Substitutions in a minibinder against a PilZ domain-containing protein

The surface covered by the binder comprised a stretch of β-strand and a neighbouring loop on a PilZ domain-containing protein from Gammaproteobacteria. The binder, an 84-residue miniprotein, paired its first strand with the target's strand and set its helices beside the loop. All structures and binding effects described here were computed, and none was measured.

Target sequence: MNMKAVKPQFASPYLKVEATALEGSGTYALAGNHITPRGVCVNCNEEEITSLHGSSNFETQPKFPILLISLDLGFRSGEVVQLETQAQIQSIRRVSQQEFEVYMSFNDMVQDGYRHIARYIVDRDGDTE

Starting binder sequence: MKLEEYVEEFGYYEITNNPDTDDYYIIINLDDDITIIYIVDPDGKVRLKKLIVNGEIVAQDDIVADNPEEFYDKIEELLKKILQ

Here is the predicted structure of the unmutated complex.
């Protein structure tokens, strides 16, 4: 019997980010690890980032594309808000042999989108301290 | 193996676009002891910011190339002289 077996209070992350290259047919479901009103950071493996970027030679062909992304903002209440926007890749970081972190800034997010993102951040941060 | 290929296979890196200039700022780390920091402009021209080997700056702001392939060739030549 584990008297300290309290399930972690963290809900599973609800930040699913679907990303599609504008010139491709691939849509990828990515884990968003951080979000602000300005953009989102996602984790990618090599196949995903190569497909979304269009090249594996990021350091010699660094032209970053614009992607179409869909954010599923899941609130602790059970509410889900889905936002779709164009996003500009602004940075790519290779953090291990097969792991990339990609930061994307939102293009022309509708005003209510920013409000929903701000509300989402408060919803998640209020219980993680 | 050419340096460019070595970076592609084994390098750790961070690449950031400056949206005001459309320059790309690139930091490459190799083998825990080599760091290459450079900028690629919208025309594809490359300029070195810093080459750091074993924690020491061995070149700074003094290498320019018309494209990334030429840049990597220049860096490789310099590294061969330093590491001999």
């Amino acid at each position: 019997m584990n008297m300290k077996a309290v399930k972690p209070q963290f809900a599973s992350p609800y930040l699913k980010v679907e990303a599609t290259a504008l010139e491709g047919s691939g849509t990828y479901a990515l884990a968003g690890n951080h979000i602000t009103p300005r953009g989102v950071c996602v984790n990618c493996n090599e196949e995903e980032i190569t497909s979304l970027h269009g090249s594996s030679n990021f350091e010699t062909q660094p032209k970053f594309p614009i992607l179409l992304i869909s954010l599923d903002l899941g609130f602790r209440s059970g509410e889900v808000v889905q936002l779709e926007t164009q996003a500009q890749i602004q940075s790519i970081r290779r953090v291990s042999q097969q792991e990339f972190e990609v930061y994307m800034s939102f293009n022309d997010m509708v005003q209510d989108g920013y409000r929903h993102i701000a509300r989402y951040i408060v919803d998640r941060d209020g219980d993680t301290e | 193996m050419k340096l460019e290929e070595y970076v592609e296979e084994f390098g750790y890196y961070e690449i950031t676009n400056n949206p005001d200039t459309d320059d790309y700022y690139i930091i490459i780390n190799l083998d825990d002891d080599i760091t290459i920091i450079y900028i690629v402009d919208p025309d594809g021209k490359v300029r070195l910011k810093k080459l750091i080997v074993n924690g020491e700056i061995v070149a700074q702001d003094d290498i320019v190339a018309d494209n990334p392939e030429e840049f990597y060739d220049k860096i490789e030549e310099l590294l061969k002289k330093i590491l001999q």

In each round, substitutions were made in the working design, meaning the best design up to that point, and the variant was compared with it.

1. The predicted effect of V40N was much weaker binding. Val40, in the binder's third strand, had no steady target contact, yet with asparagine there the complex could not be modelled with confidence. The contacts did not explain this, although asparagine suits strands poorly and may have unsettled the binder's sheet. Valine was retained.

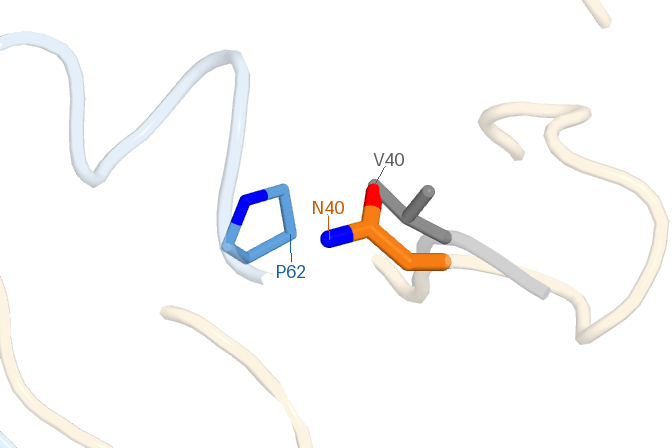
V40N overlaid on the earlier pose near target Pro62, with the old side chain in gray, the new one in orange and target residues in blue. These views use one predicted model apiece and draw its polar contacts as dashes; only those that persist from model to model count as bonds in the text.

2. Predicted affinity improved with Y12L, which entered the working design. Tyr12, in the binder's first strand, had rested against target Val95 and Ser96, whereas leucine kept only the Ser96 contact. The smaller side chain may have fitted more comfortably, but no new contact accounted for the gain.

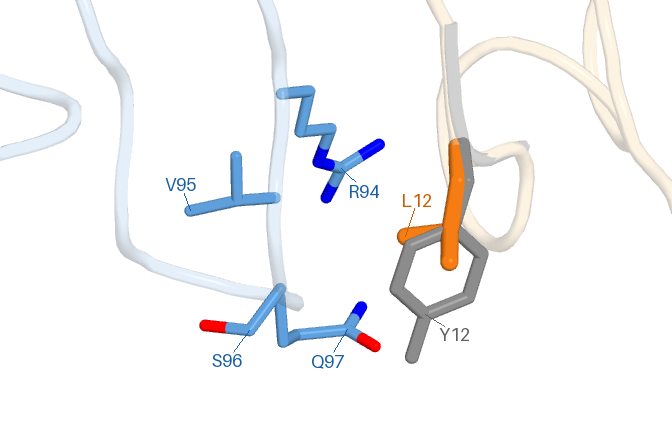
Y12L beside target Arg94, Val95, Ser96 and Gln97.

3. Y13L was notable for impairing predicted binding, and was discarded. Leucine preserved the first strand's backbone pairing with target Arg94 but lost tyrosine's packing against Arg94 and Phe100. The binder shifted, its N-terminus reaching target Ile49, His53 and Phe58, while its Glu8, Glu9 and Gly11 lost their backbone hydrogen bonds to Arg94. The broad aromatic ring had probably helped hold that arginine in place.

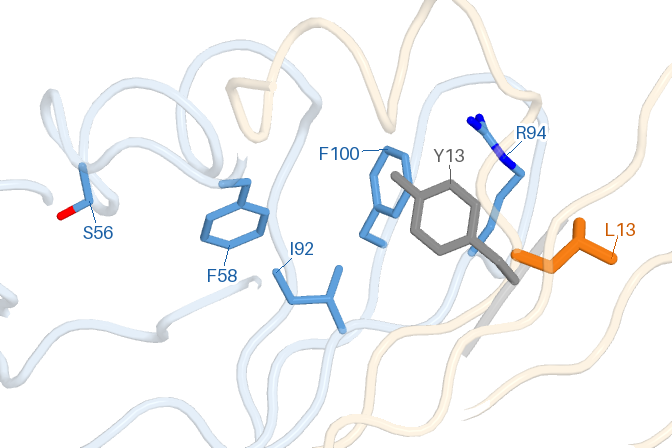
Y13L among target Phe58, Ile92, Arg94 and Phe100.

4. Together, E14Q and I15T were expected to weaken binding greatly, and neither was kept. In the binder's first strand, Glu14 had lain against target Arg93, while Ile15 had packed against target Phe58 and Phe64 and paired its backbone with Ile92. The variant had no reliable bound arrangement. Either the lost negative charge or the reduced hydrophobic surface could have been responsible.

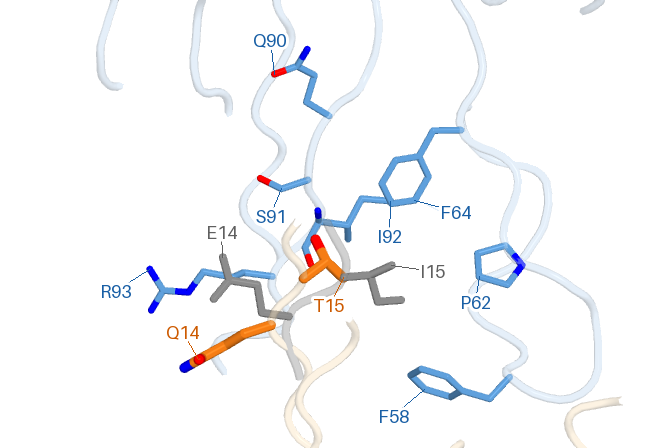
E14Q and I15T overlaid on the earlier pose, with target Phe58, Phe64, Ile92 and Arg93.

5. Computed affinity was severely compromised by I15D with D43N, and the pair was dropped. No dependable complex emerged. Asp43, in a binder loop, had only grazed target Gln61, whereas Asp15 would have put a charge between the target's two phenylalanines. The latter seemed the likelier cause, although it was not tested alone.

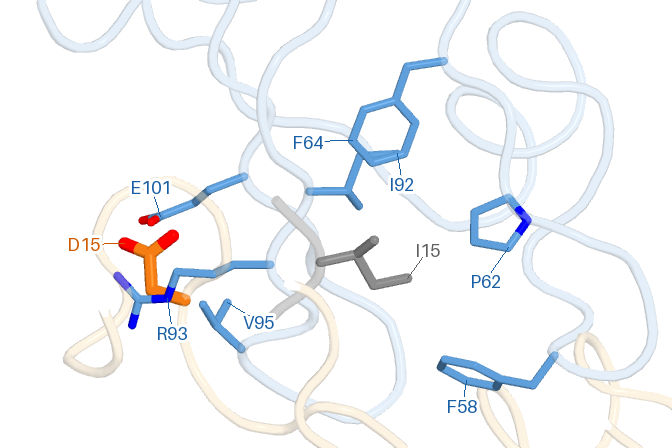
I15D overlaid on the earlier pose, with target Phe58, Pro62, Phe64 and Ile92.

6. L12V with P68D drew attention for greatly impairing modelled binding, and was not adopted. Binder Leu12 had contacted target Ser96, and Pro68, in the binder's second helix, had brushed target Glu59. The variant could not be placed with confidence. Valine's shorter reach or repulsion between aspartate and Glu59 might each have contributed.

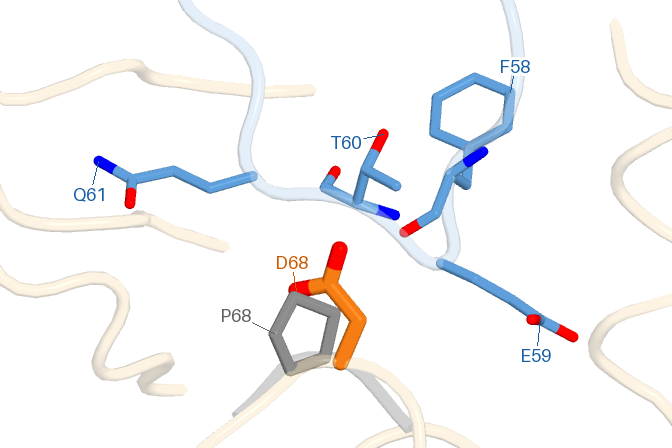
P68D overlaid on the earlier pose, with target Phe58, Glu59, Thr60 and Gln61.

7. The computed effect of Y13K with E14F was far weaker binding, so the working design stood. These first-strand positions had packed against target Arg93, Arg94 and Phe100, and no convincing complex formed without their original residues. Adding a positive charge and removing a negative one beside two arginines was plausibly unfavourable, but the two effects could not be separated.

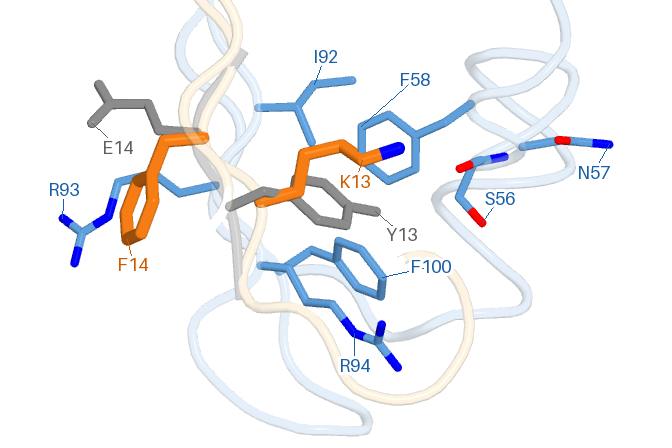
Y13K and E14F overlaid on the earlier pose, with target Phe58, Arg93, Arg94 and Phe100.

8. Predicted affinity was essentially unaltered by D20E. Neither acid made steady contact with the target from this binder loop, so the extra methylene presumably mattered little. Aspartate stayed.

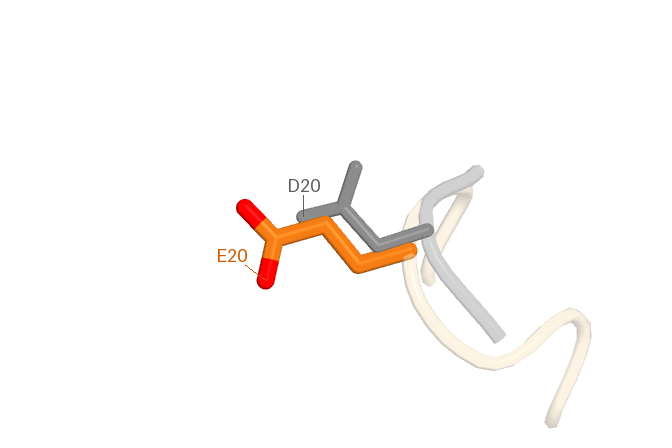
D20E, with no target residue near enough to be drawn.

9. E9K was of interest because it hardly moved predicted binding, and it was not carried forward. In the binder's first helix, Glu9 had hydrogen bonded through its backbone to target Arg94 and Gln97, and lysine kept the bond to Arg94. Tolerance of a charge reversal suggested that the main chain did the work here.

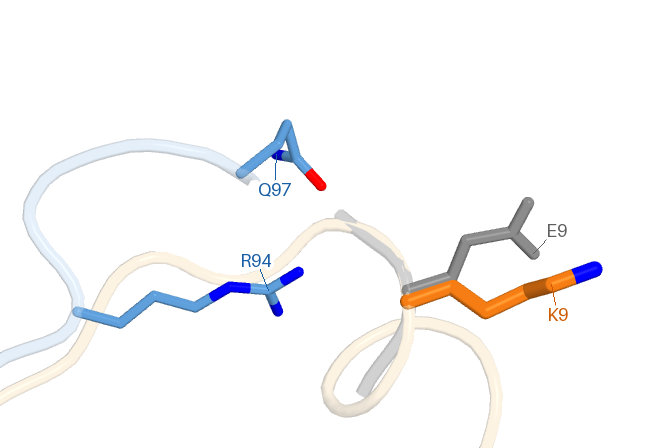
E9K beside target Arg94 and Gln97.

10. With E9D, binding was expected to be neither stronger nor weaker. Aspartate preserved both backbone hydrogen bonds, to target Arg94 and Gln97, again implying that this helical position depended little on its side chain. Glutamate remained.

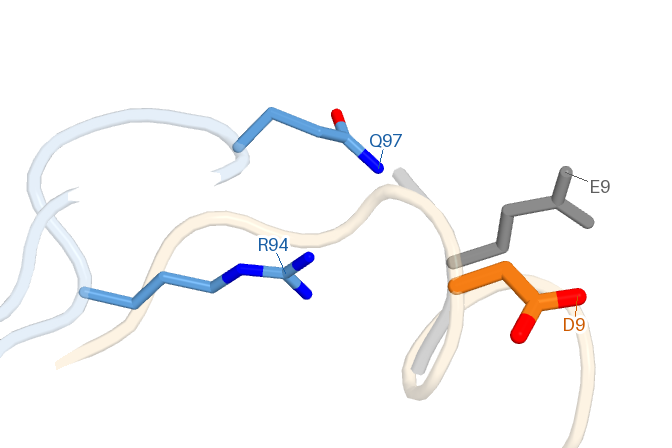
E9D beside target Arg94 and Gln97.

11. Modelled affinity was compromised by V7W, which was set aside. Val7, in the binder's first helix, had only skimmed target Arg94, while tryptophan packed against target Phe58. The new contact did not explain the decline, though so large a ring may have been hard to accommodate.

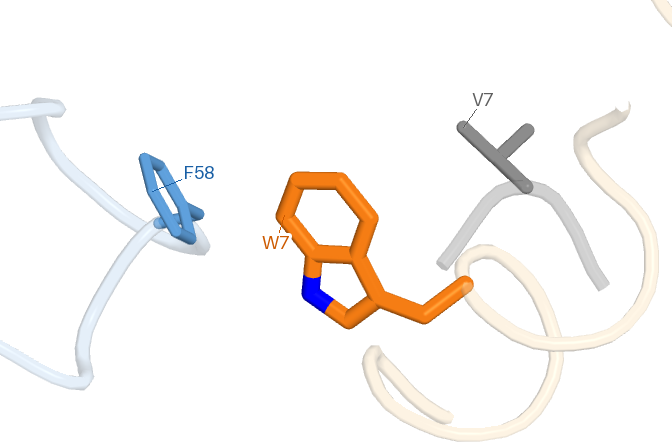
V7W beside target Phe58.

12. Y13Q was informative in that it greatly impaired predicted binding, and tyrosine was kept. Glutamine left no trustworthy model of the complex, where tyrosine had packed against target Arg94 and Phe100. Together with the leucine result, this suggested that the position needed a flat ring, for which neither an aliphatic nor a polar chain could stand in.

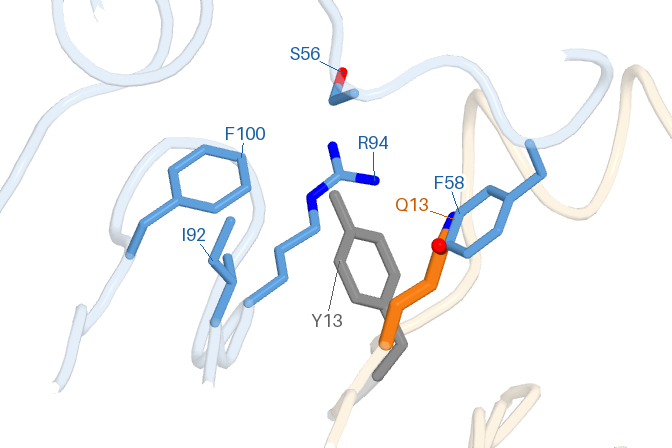
Y13Q overlaid on the earlier pose, with target Phe58, Arg94 and Phe100.

13. E4R was predicted to leave binding about as strong as before, and was not taken up. Glu4, in the binder's first helix, had sat near the similarly charged target Glu59, whereas arginine lay against target Thr60. Relieving that apparent repulsion seemed to bring little by itself.

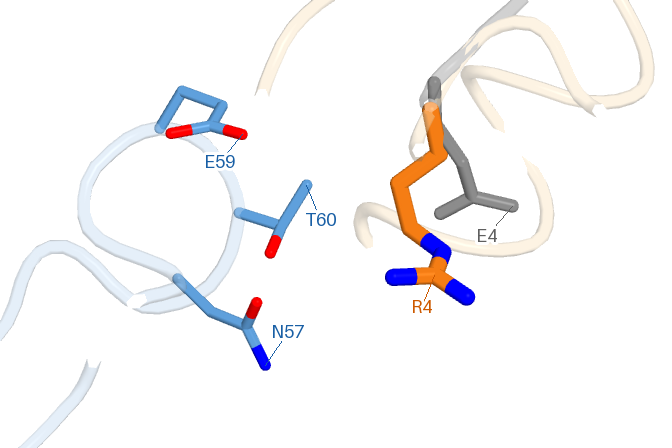
E4R near target Asn57, Glu59 and Thr60.

14. Computed affinity fell sharply for V7F with N17S, and both were discarded. Phenylalanine in the binder's first helix made only glancing contact with target Arg94, as valine had. Serine in the first strand retained asparagine's packing on target Phe64 and its backbone pairing with Gln90. These unchanged contacts neither explained the loss nor assigned it to one substitution.

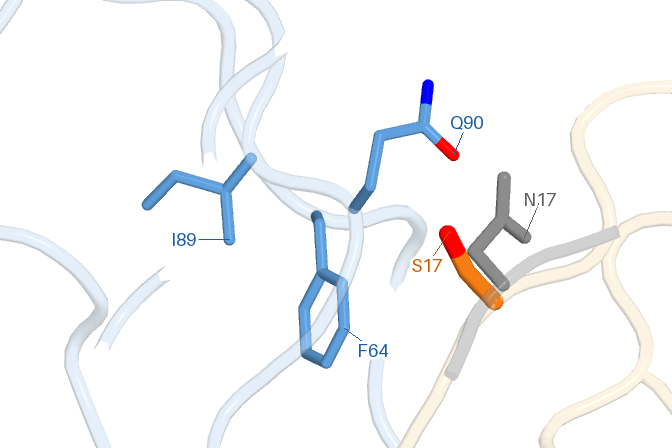
N17S beside target Phe64, Ile89 and Gln90.

15. N17L merited attention because it improved predicted binding, and it joined the working design. Leucine kept the contact with target Phe64 and the backbone pairing with Gln90, and added packing against Gln88 and Gln90. Its nonpolar side chain probably covered the phenyl ring and the glutamines' aliphatic portions better than asparagine had.

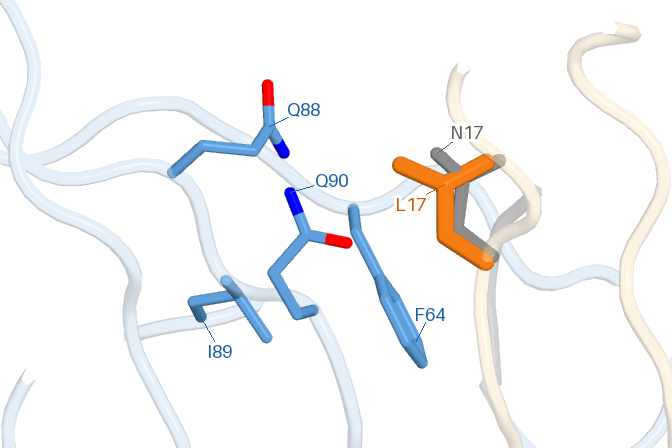
N17L beside target Phe64, Gln88, Ile89 and Gln90.

16. V40N, now made alongside binder Leu12 and Leu17, was again expected to give much weaker binding. Valine had still lacked a steady target contact, and asparagine again left the complex uncertain, consistent with a role in supporting the binder's own sheet. Valine stayed.

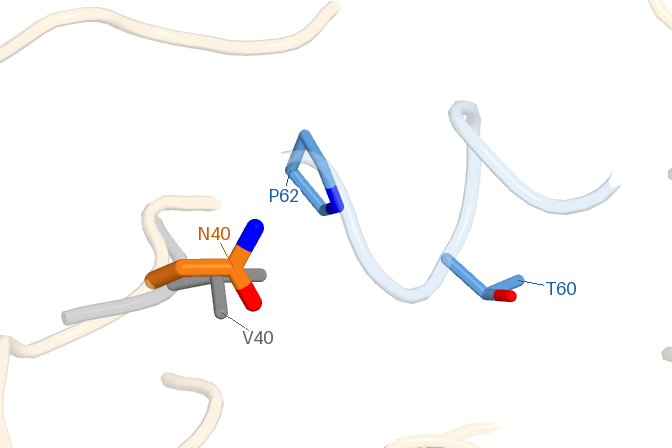
V40N overlaid on the earlier pose, with target Thr60 and Pro62.

17. Predicted affinity was heavily compromised by L17A, so leucine was retained. Alanine still touched target Phe64 and paired with the Gln90 backbone, but lost the packing on Gln88 and Gln90. Contacts with the target loop also rearranged around Phe58, Glu59 and Thr60. The reach of leucine thus appeared to matter, in addition to its nonpolar character.

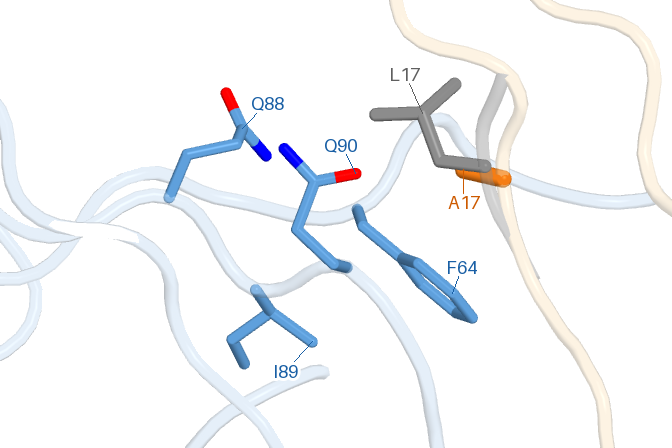
L17A beside target Phe64, Gln88, Ile89 and Gln90.

18. E14I was instructive in that it greatly impaired modelled binding, and it was dropped. Isoleucine packed against target Arg93 as glutamate had, but binder Tyr13 lost contact with target Phe100, and binder Ile15 with target Pro62. Every variant lacking Glu14 had fared poorly, suggesting that a negative charge suited Arg93, although no salt bridge was identified.

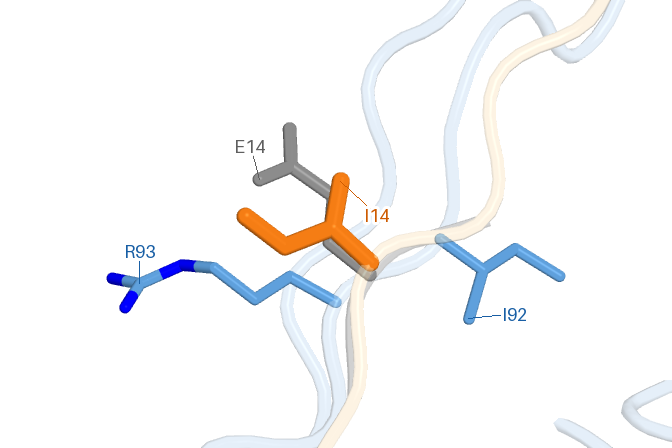
E14I beside target Ile92 and Arg93.

19. The predicted effect of E4V with F10Y was stronger binding, and both were carried forward. In the binder's first helix, position 4 exchanged contact with target Thr60 for packing on Phe58 and Glu59. Position 10 lost a backbone hydrogen bond to target Gln97 and only grazed Arg94 and Gln97. Binder Lys2 gained a salt bridge to Glu59, Val7 packed on Phe58, and Glu8 hydrogen bonded to the Phe58 backbone, while binder Glu8, Tyr13 and Ile15 ceased to pack on Glu59. The helix seemed to have settled better around Phe58, but neither substitution could be credited alone.

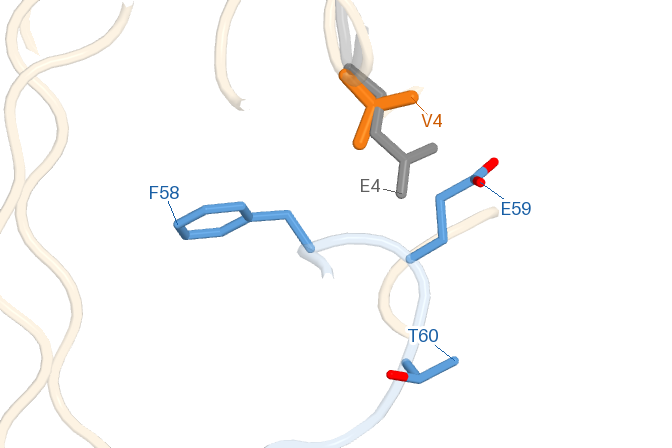
E4V beside target Phe58, Glu59 and Thr60.

The best design overall carried E4V, F10Y, Y12L and N17L. It was predicted to bind far better than the starting design, with a confidently modelled interface.

Final binder sequence: MKLVEYVEEYGLYEITLNPDTDDYYIIINLDDDITIIYIVDPDGKVRLKKLIVNGEIVAQDDIVADNPEEFYDKIEELLKKILQ

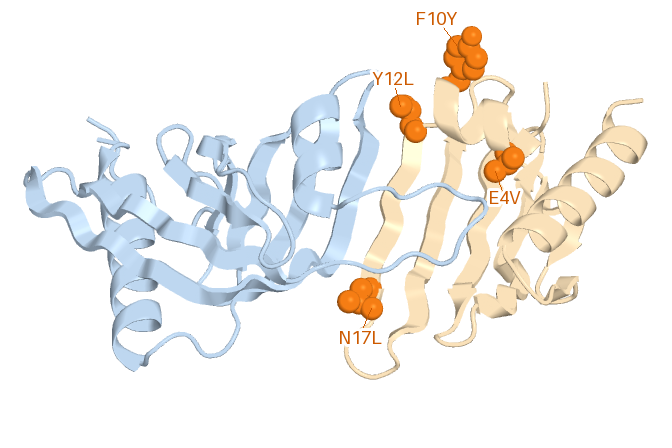
The final complex, with the target in pale blue, the binder in pale orange and the side chains that differ from the start as orange spheres.

The predictions favoured a binder whose strand paired at positions 13, 15 and 17 with target Arg94, Ile92 and Gln90. Along that strand they preferred leucine at 12, tyrosine at 13 against Arg94, glutamate at 14 beside Arg93, and leucine at 17 over Phe64, Gln88 and Gln90. Isoleucine at 15 appeared to suit target Phe58 and Phe64, although it was never replaced alone. In the best model, the binder's first helix covered Phe58 with valines at 4 and 7, and its Tyr24 lay against target Pro62, Lys63 and Phe64. Binder positions 9 and 20 tolerated the changes tried. The predictions argued against non-aromatic residues at 13, loss of the acid at 14, small side chains at 17 and asparagine at 40, and, more tentatively, against polar residues at 15 and bulky rings at 7.